Researcher: How does a minibinder grip a patch of small, greasy side chains bordered by charges? The site belongs to a GAF domain-containing protein from Phyllobacteriaceae.

Target: MERLEYPAVLGFAAAGAHDALFALLAERLKASVGFELLTVLVADPSERQLRRIFSTDETAYPLGLADKVEPSAWFEQLFTRREPIVANNRREIALWLPDYDGFEGTDLGSLLNCPIVAADRTIAILNLTDRPGQYGPEAPVRVAPETALCAMAVSTYLSGNENSRQD

Starting binder: MKFTEEELKFFREQLKKSPDFSVEVFVPKDDPEAYRRVSEEIKEVLEQVYLAIAAEKKPRDEDGEYVGFRISAKLD

Predicted structure:
Amino acid sequence: MERLEYPAVLGFAAAGAHDALFALLAERLKASVGFELLTVLVADPSERQLRRIFSTDETAYPLGLADKVEPSAWFEQLFTRREPIVANNRREIALWLPDYDGFEGTDLGSLLNCPIVAADRTIAILNLTDRPGQYGPEAPVRVAPETALCAMAVSTYLSGNENSRQD
Amino acid sequence: MKFTEEELKFFREQLKKSPDFSVEVFVPKDDPEAYRRVSEEIKEVLEQVYLAIAAEKKPRDEDGEYVGFRISAKLD
Repeated sequence: MERLEYPAVLGFAAAGAHDALFALLAERLKASVGFELLTVLVADPSERQLRRIFSTDETAYPLGLADKVEPSAWFEQLFTRREPIVANNRREIALWLPDYDGFEGTDLGSLLNCPIVAADRTIAILNLTDRPGQYGPEAPVRVAPETALCAMAVSTYLSGNENSRQD
Repeated sequence: MKFTEEELKFFREQLKKSPDFSVEVFVPKDDPEAYRRVSEEIKEVLEQVYLAIAAEKKPRDEDGEYVGFRISAKLD
């Protein structure tokens, strides 16, 4: 029961409940597998639009509407198979994202993409990025408890958004 | 950190708009200890907020490197 730390419960009032849960998520993941960048993207029901709702580097990766989703090995893995992606160097990243240039000018070279699956659909992607060699095949299982926390945070965001279909 | 009764009420009111959800979690096929450890850790997280937690294996293709399991949670 006492294994989670929340930044501050009163932070819910200042930052909203989902922001406090995402901040706790980032603290836990920094202490465990590590990351240089953590973002969370929410997918609309059509799976054609992604929205970044959390970022540990809002200057480089601001919140808001991300690019449209195109058919790709990346999309197939995360949305059709609903399995994680682990890539440990830029060559492996290019197998999933051939034209991706978001790491240009950085020392980033590994990624972990975890699909957040609810109601048999990927509703969000938890993304960690770091220097090469940071994430091995065990990384998805090491962060699996945090995907549940991420699902709670995303559910809180969706419940507060009037685009929810259950209103 | 423990949640107070007031904090739990706040969380539950925020989550009532999505009262039931499940998350699919993946562990390596050849690591049964990972399944047990991960499911226990997730239940510890969810038990602070949700009243009913269940886990079940989800059928998957034999070609994948991971086995999925579903953790389901209800507020009441």

Modeller: The starting binder lays a strand and two helices against it, with salt bridges to target Arg81, Glu83 and Asp120. All structures and binding outcomes here are computed, and none is measured.

Researcher: What about p.Val23Lys + p.Val45Thr? Strand residue Val23 touches target Ala148 and Ala151; helical Val45 has no consistent partner.

Modeller: The pair is predicted to be severely damaging, and the model cannot place the binder reliably. Burying a charge against alanines may be costly, though the threonine could contribute.

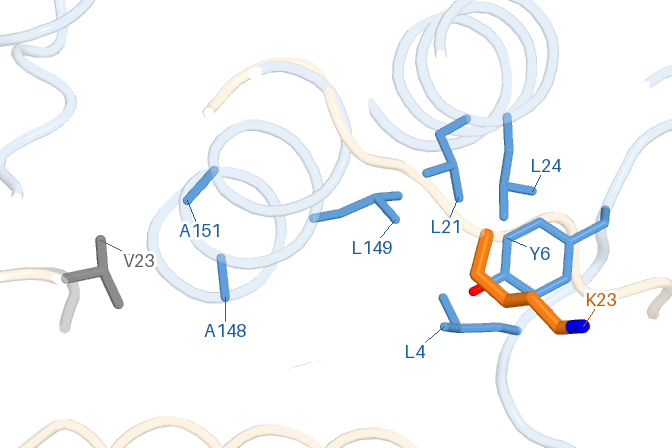
The p.Val23Lys site overlaid on the earlier pose near target Ala148 and Ala151, with the old side chain gray, the new orange and the target blue. Here and below, any dashes link polar atoms that lie close in one sampled model; the text counts only contacts that most of the models share.

Researcher: And p.Phe10Pro + p.Val38Ile? These residues, in the first and second helices, meet target Ala17 and Ala144 respectively.

Modeller: Predicted binding is reduced, with no dependable pose. Proline could disrupt its helix, or isoleucine could crowd the alanine.

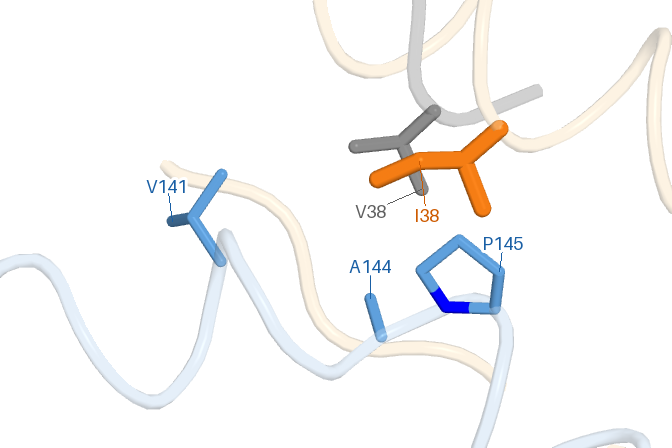
The p.Val38Ile site with target Val141, Ala144 and Pro145.

Researcher: In p.Val27Gln + p.Glu44Gln, the strand's Val27 rests on target Val141, while helical Glu44 lacks a regular contact.

Modeller: This mutant is much less likely to bind, by the model, and its placement is uncertain. A polar amide may suit that greasy spot poorly.

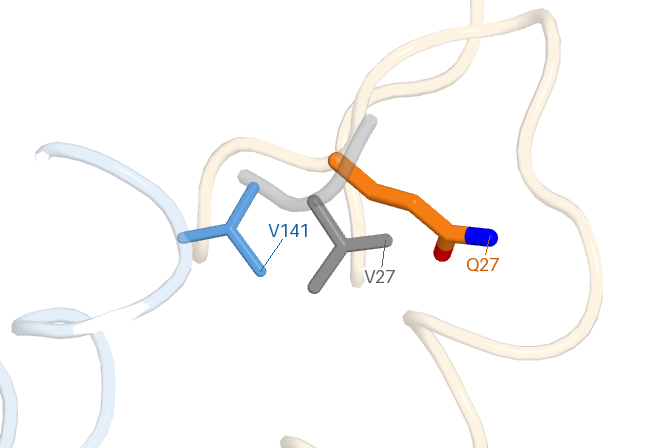
The p.Val27Gln site with target Val141.

Researcher: Consider p.Leu8Lys + p.Phe26Trp. Helical Leu8 makes no lasting contact; the strand's Phe26 lies along target Arg82, Glu83 and Pro84.

Modeller: Predicted affinity is higher, so this becomes the incumbent, the design to beat. Trp26 reaches target Pro84, Cys114, Pro115, Pro140 and Ala144. Its larger ring plausibly covers more nonpolar surface, although Lys8, still without a partner, may also help.

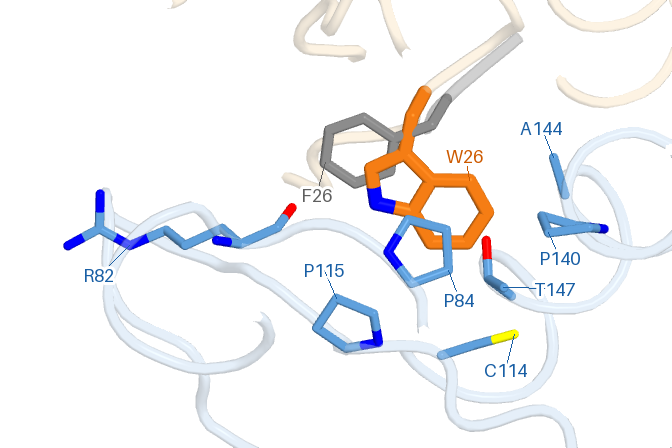
The p.Phe26Trp site with target Pro84, Cys114, Pro115, Pro140 and Ala144.

Researcher: What of p.Glu41Met, where the second helix touches target Pro145?

Modeller: The predicted effect is negative. Methionine keeps that contact, while binder Trp26 trades target Cys114 and Pro140 for Arg82 and Glu83. The contacts give no clear cause.

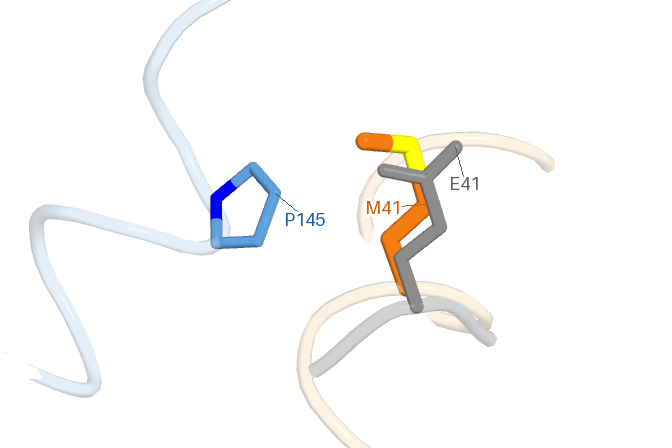
The p.Glu41Met site with target Pro145.

Researcher: And p.Val23Tyr? In the incumbent, this valine touches target Ala151.

Modeller: It is predicted to be advantageous and is kept. Tyrosine lies over target Thr147, Ala148 and Ala151, hydrogen-bonding to Thr147 and the Ala148 backbone. Small neighbours probably leave room for the ring, offsetting the loss of binder Arg70's salt bridge to target Asp120.

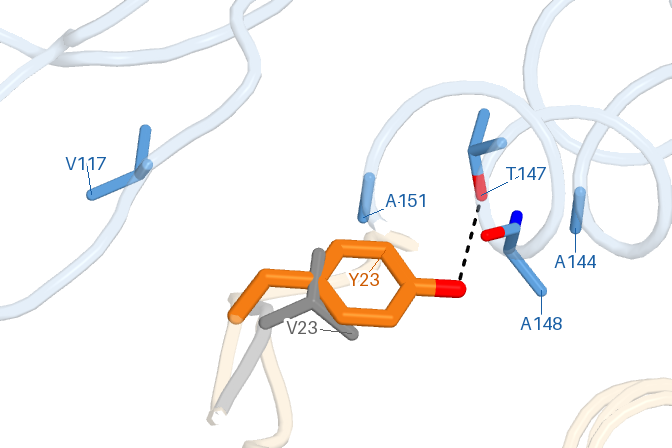
The p.Val23Tyr site with target Thr147, Ala148 and Ala151.

Researcher: Take p.Phe3Ala + p.Arg37Leu + p.Val38Ile. Loop residue Phe3 contacts target Leu24 and Leu149; in the second helix, Arg37 grazes target Val141 and Val38 meets Ala144.

Modeller: Predicted binding is sharply reduced, and no clear pose emerges. Removing the ring probably uncovers the leucines, but Ile38, shared with an earlier weakened mutant, is also suspect.

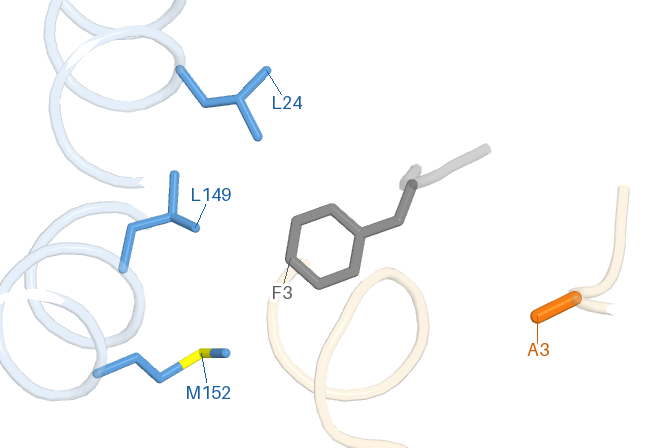
The p.Phe3Ala site overlaid on the earlier pose, with target Leu24, Leu149 and Met152.

Researcher: How about p.Tyr50Arg? This loop tyrosine leans against target Met152.

Modeller: Predicted affinity is far lower, with the binder's position unresolved. Methionine pairs well with aromatic rings, which a charged arginine may replace poorly.

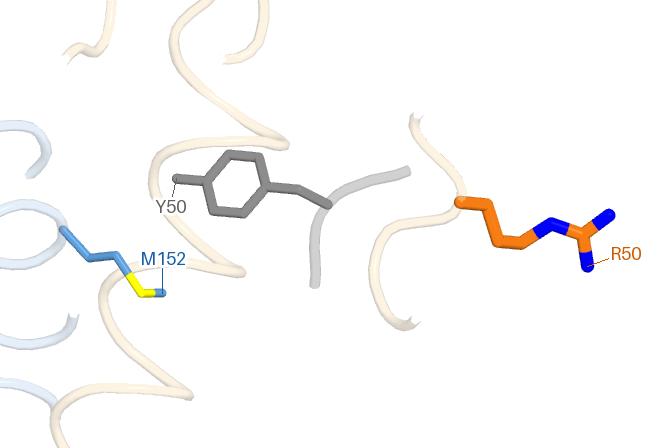
The p.Tyr50Arg site overlaid on the earlier pose, with target Met152.

Researcher: In p.Leu15Gln + p.Val45Ala, both old helix residues make only glancing contacts: Leu15 with target Met152 and Thr156, Val45 with target Pro145 and Ala148.

Modeller: The predicted effect is strongly negative, leaving no trustworthy pose. Such light contacts explain little; perhaps these residues support the binder's own core.

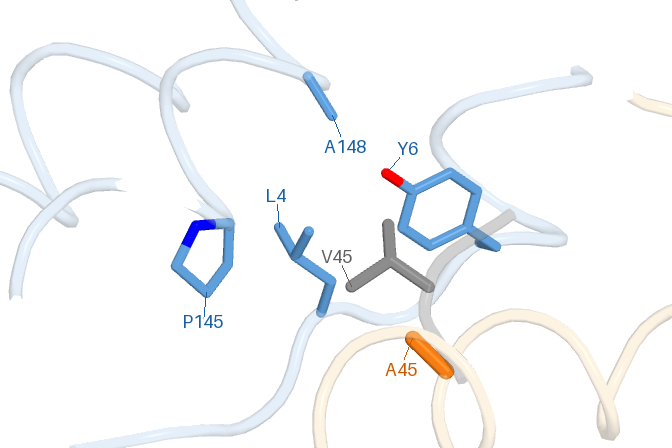
The p.Val45Ala site with target Pro145 and Ala148.

Researcher: What about p.Glu24Thr + p.Ile42Val? Glu24 pairs backbones with target Val117 and touches it, near the like-charged Asp120. Helical Ile42 meets target Ala144.

Modeller: Predicted binding is essentially unchanged, so the incumbent stays. Both positions keep their partners and the charge repulsion goes, but binder Tyr23 loses its hydrogen bond to target Thr147. These effects may cancel.

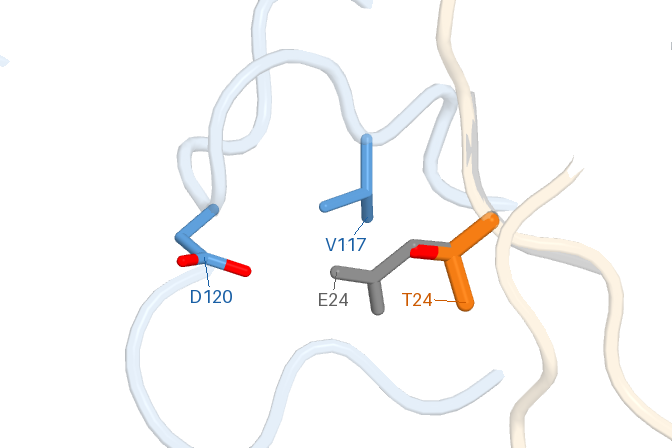
The p.Glu24Thr site with target Val117 and Asp120.

Researcher: And p.Tyr50Val, at the ring beside target Met152?

Modeller: By the model, this mutant is far less likely to bind, and it finds no settled pose. Valine is nonpolar, so taken with arginine, this suggests the ring's shape and reach matter.

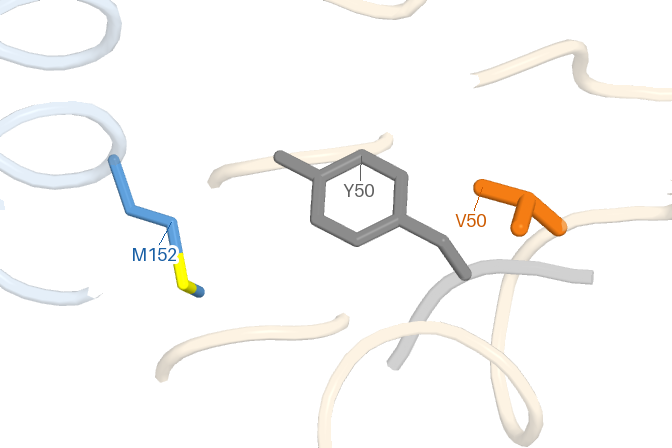
The p.Tyr50Val site overlaid on the earlier pose, with target Met152.

Researcher: Consider p.Glu24Val + p.Ser39Arg + p.Ile42Val. Glu24 adjoins target Val117 and Asp120, Ile42 touches target Ala144, and helical Ser39 has no regular partner.

Modeller: Predicted binding is improved, and all three carry forward. Val24 keeps the backbone pairing without the repulsion, and Val42 still meets target Ala144. Since the threonine version was merely tolerated in the model, the gain probably reflects greasier contact with target Val117 or an indirect effect of Arg39, which has no steady partner.

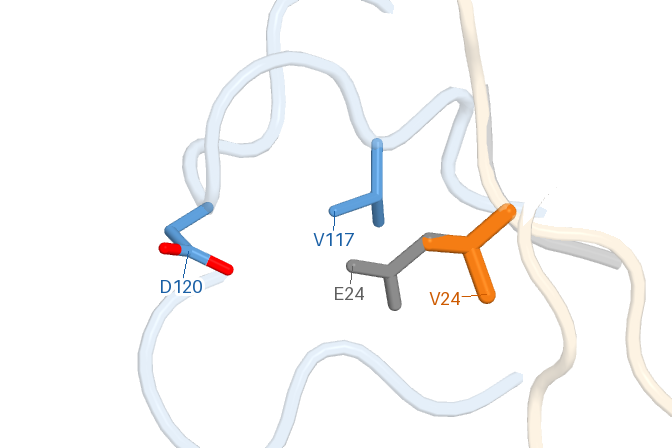
The p.Glu24Val site with target Val117 and Asp120.

Researcher: What of p.Phe11Gln + p.Leu46Phe? Both are helical: Phe11 covers target Leu21, Leu24 and Met152, and Leu46 touches target Ala148 and Met152.

Modeller: They are predicted to be heavily damaging. Gln11 swaps its nonpolar contacts for a hydrogen bond to target Thr156. Phe46 keeps its partners, but binder Phe21 and Tyr50 leave target Met152. Lost burial, crowding or both could be responsible.

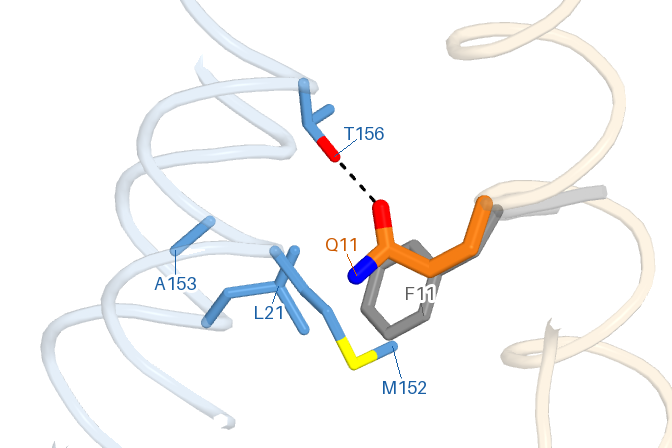
The p.Phe11Gln site, with the old binder overlaid on the new pose, near target Leu21, Met152 and Thr156.

Researcher: And p.Met1Phe? The terminal methionine reaches target Arg28, Pro145 and Glu146.

Modeller: Predicted affinity drops steeply, and the docking becomes unreliable. A rigid ring may not fit where a flexible chain does.

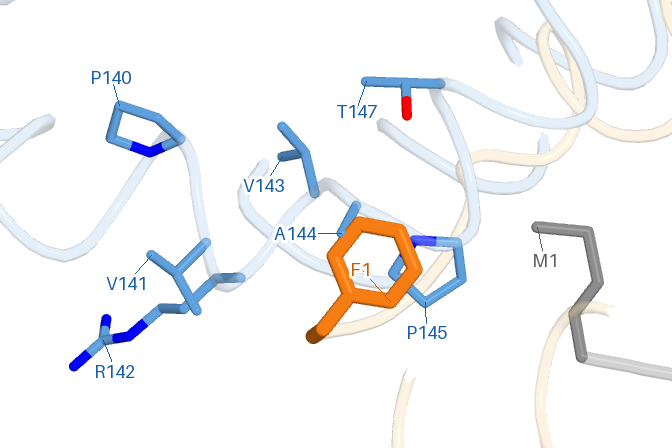
The p.Met1Phe site overlaid on the earlier pose, with target Val141, Ala144 and Pro145.

Researcher: Take p.Lys2Gln + p.Glu6Ser. Lys2's backbone hydrogen-bonds to target Arg28; helical Glu6 has no consistent contact.

Modeller: The predicted effect is strongly positive, making this the incumbent. Neither new residue holds the target, but binder Glu7 now meets target Leu21, and binder Phe10 gains target His18 and Leu21. The first helix may seat better, though the contacts do not show why.

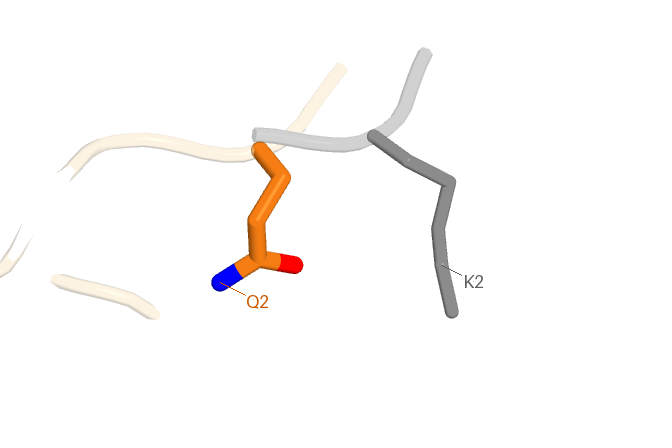
The p.Lys2Gln site, with no target residue close enough to draw.

Researcher: How about p.Met1Leu? Methionine now spans target Leu24, Arg28, Pro145, Glu146 and Leu149.

Modeller: Predicted binding is greatly reduced. Leucine retains only target Arg28 and Leu149, and binder Ser22 and Tyr23 lose hydrogen bonds to the backbones of target Ala119 and Ala144. As with phenylalanine, methionine's slender, flexible chain seems hard to replace.

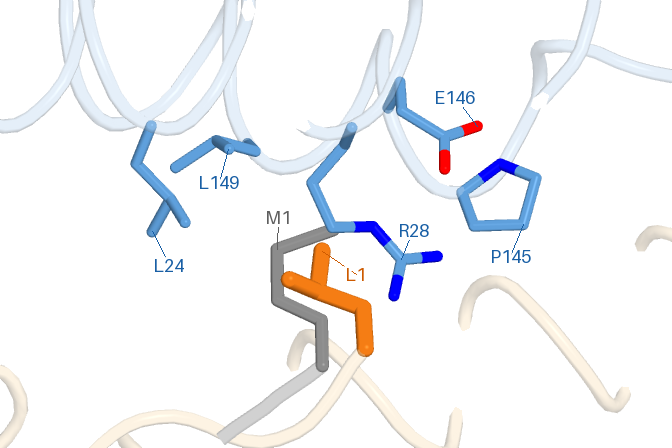
The p.Met1Leu site with target Leu24, Arg28, Pro145, Glu146 and Leu149.

Researcher: In p.Glu7Asp + p.Val24Phe, helical Glu7 touches target Leu21, and Val24 pairs with target Val117.

Modeller: This mutant is much less likely to bind, by the model, with no convincing pose. Aspartate is shorter and favors helices less, while phenylalanine could crowd the strand pairing. Either might explain it.

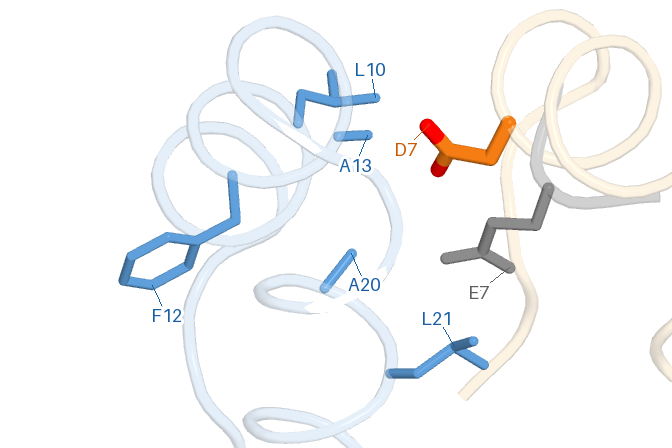
The p.Glu7Asp site with target Phe12, Ala20 and Leu21.

Researcher: And p.Tyr23Phe + p.Trp26Glu + p.Tyr66Leu, all on strands? Tyr23 covers target Thr147, Ala148 and Ala151 and bonds to the Ala144 backbone. Trp26 lines target Arg82 to Pro84, bonding to the Arg82 and Val141 backbones. Tyr66 touches target Pro84 and Pro140 and bonds to the Pro137 backbone.

Modeller: Predicted affinity is far lower, and the pose is uncertain. Hydroxyls and rings disappear together while an acid arrives near target Glu83, so no single mutation can be blamed.

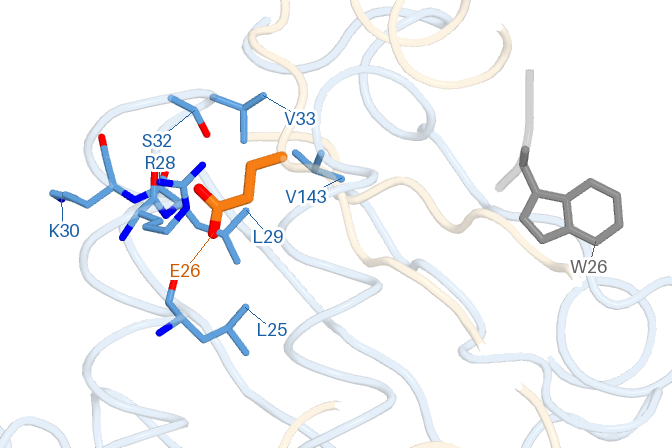
The p.Trp26Glu site overlaid on the earlier pose, with target Leu25, Arg28, Leu29 and Val143.

Researcher: Which design is best overall?

Modeller: It carries p.Lys2Gln + p.Glu6Ser + p.Leu8Lys + p.Val23Tyr + p.Glu24Val + p.Phe26Trp + p.Ser39Arg + p.Ile42Val. Its interface is confidently modelled, and predicted binding is greatly improved over the start.

Final binder: MQFTESEKKFFREQLKKSPDFSYVVWVPKDDPEAYRRVREEVKEVLEQVYLAIAAEKKPRDEDGEYVGFRISAKLD

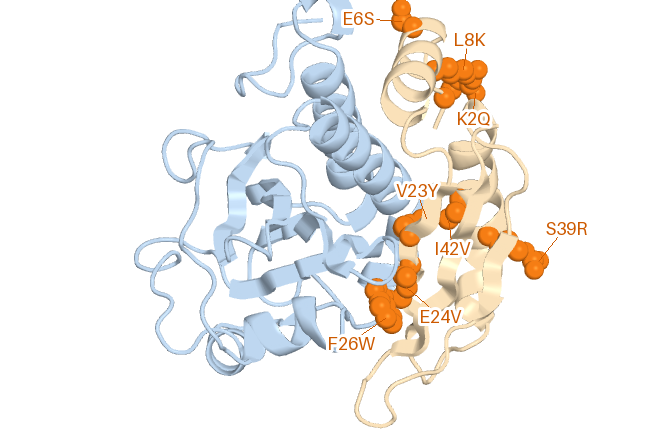
The final complex, with the target pale blue, the binder pale orange and side chains that differ from the start as orange spheres.

Researcher: So what does this target want?

Modeller: The predictions favor nonpolar cover over the target helix spanning Ala144 to Met152. Single mutations give the firmest guidance on the binder: flexible methionine at position 1, tyrosine at 23 over the target's alanines, tyrosine at 50 against target Met152, and glutamate rather than methionine at 41.

Combined mutations more tentatively favor tryptophan at 26 by target Pro84, valine at 24 against target Val117, Phe3 and Phe11 over the target's leucines, and Gln2 with Ser6. Salt bridges to target Arg81 and Asp120 persist at the rim, though untested.

The predictions argue against stripping those rings, putting charge at 23 or proline in the first helix, and enlarging positions 38 or 46, although most of these warnings come from mutants with several changes.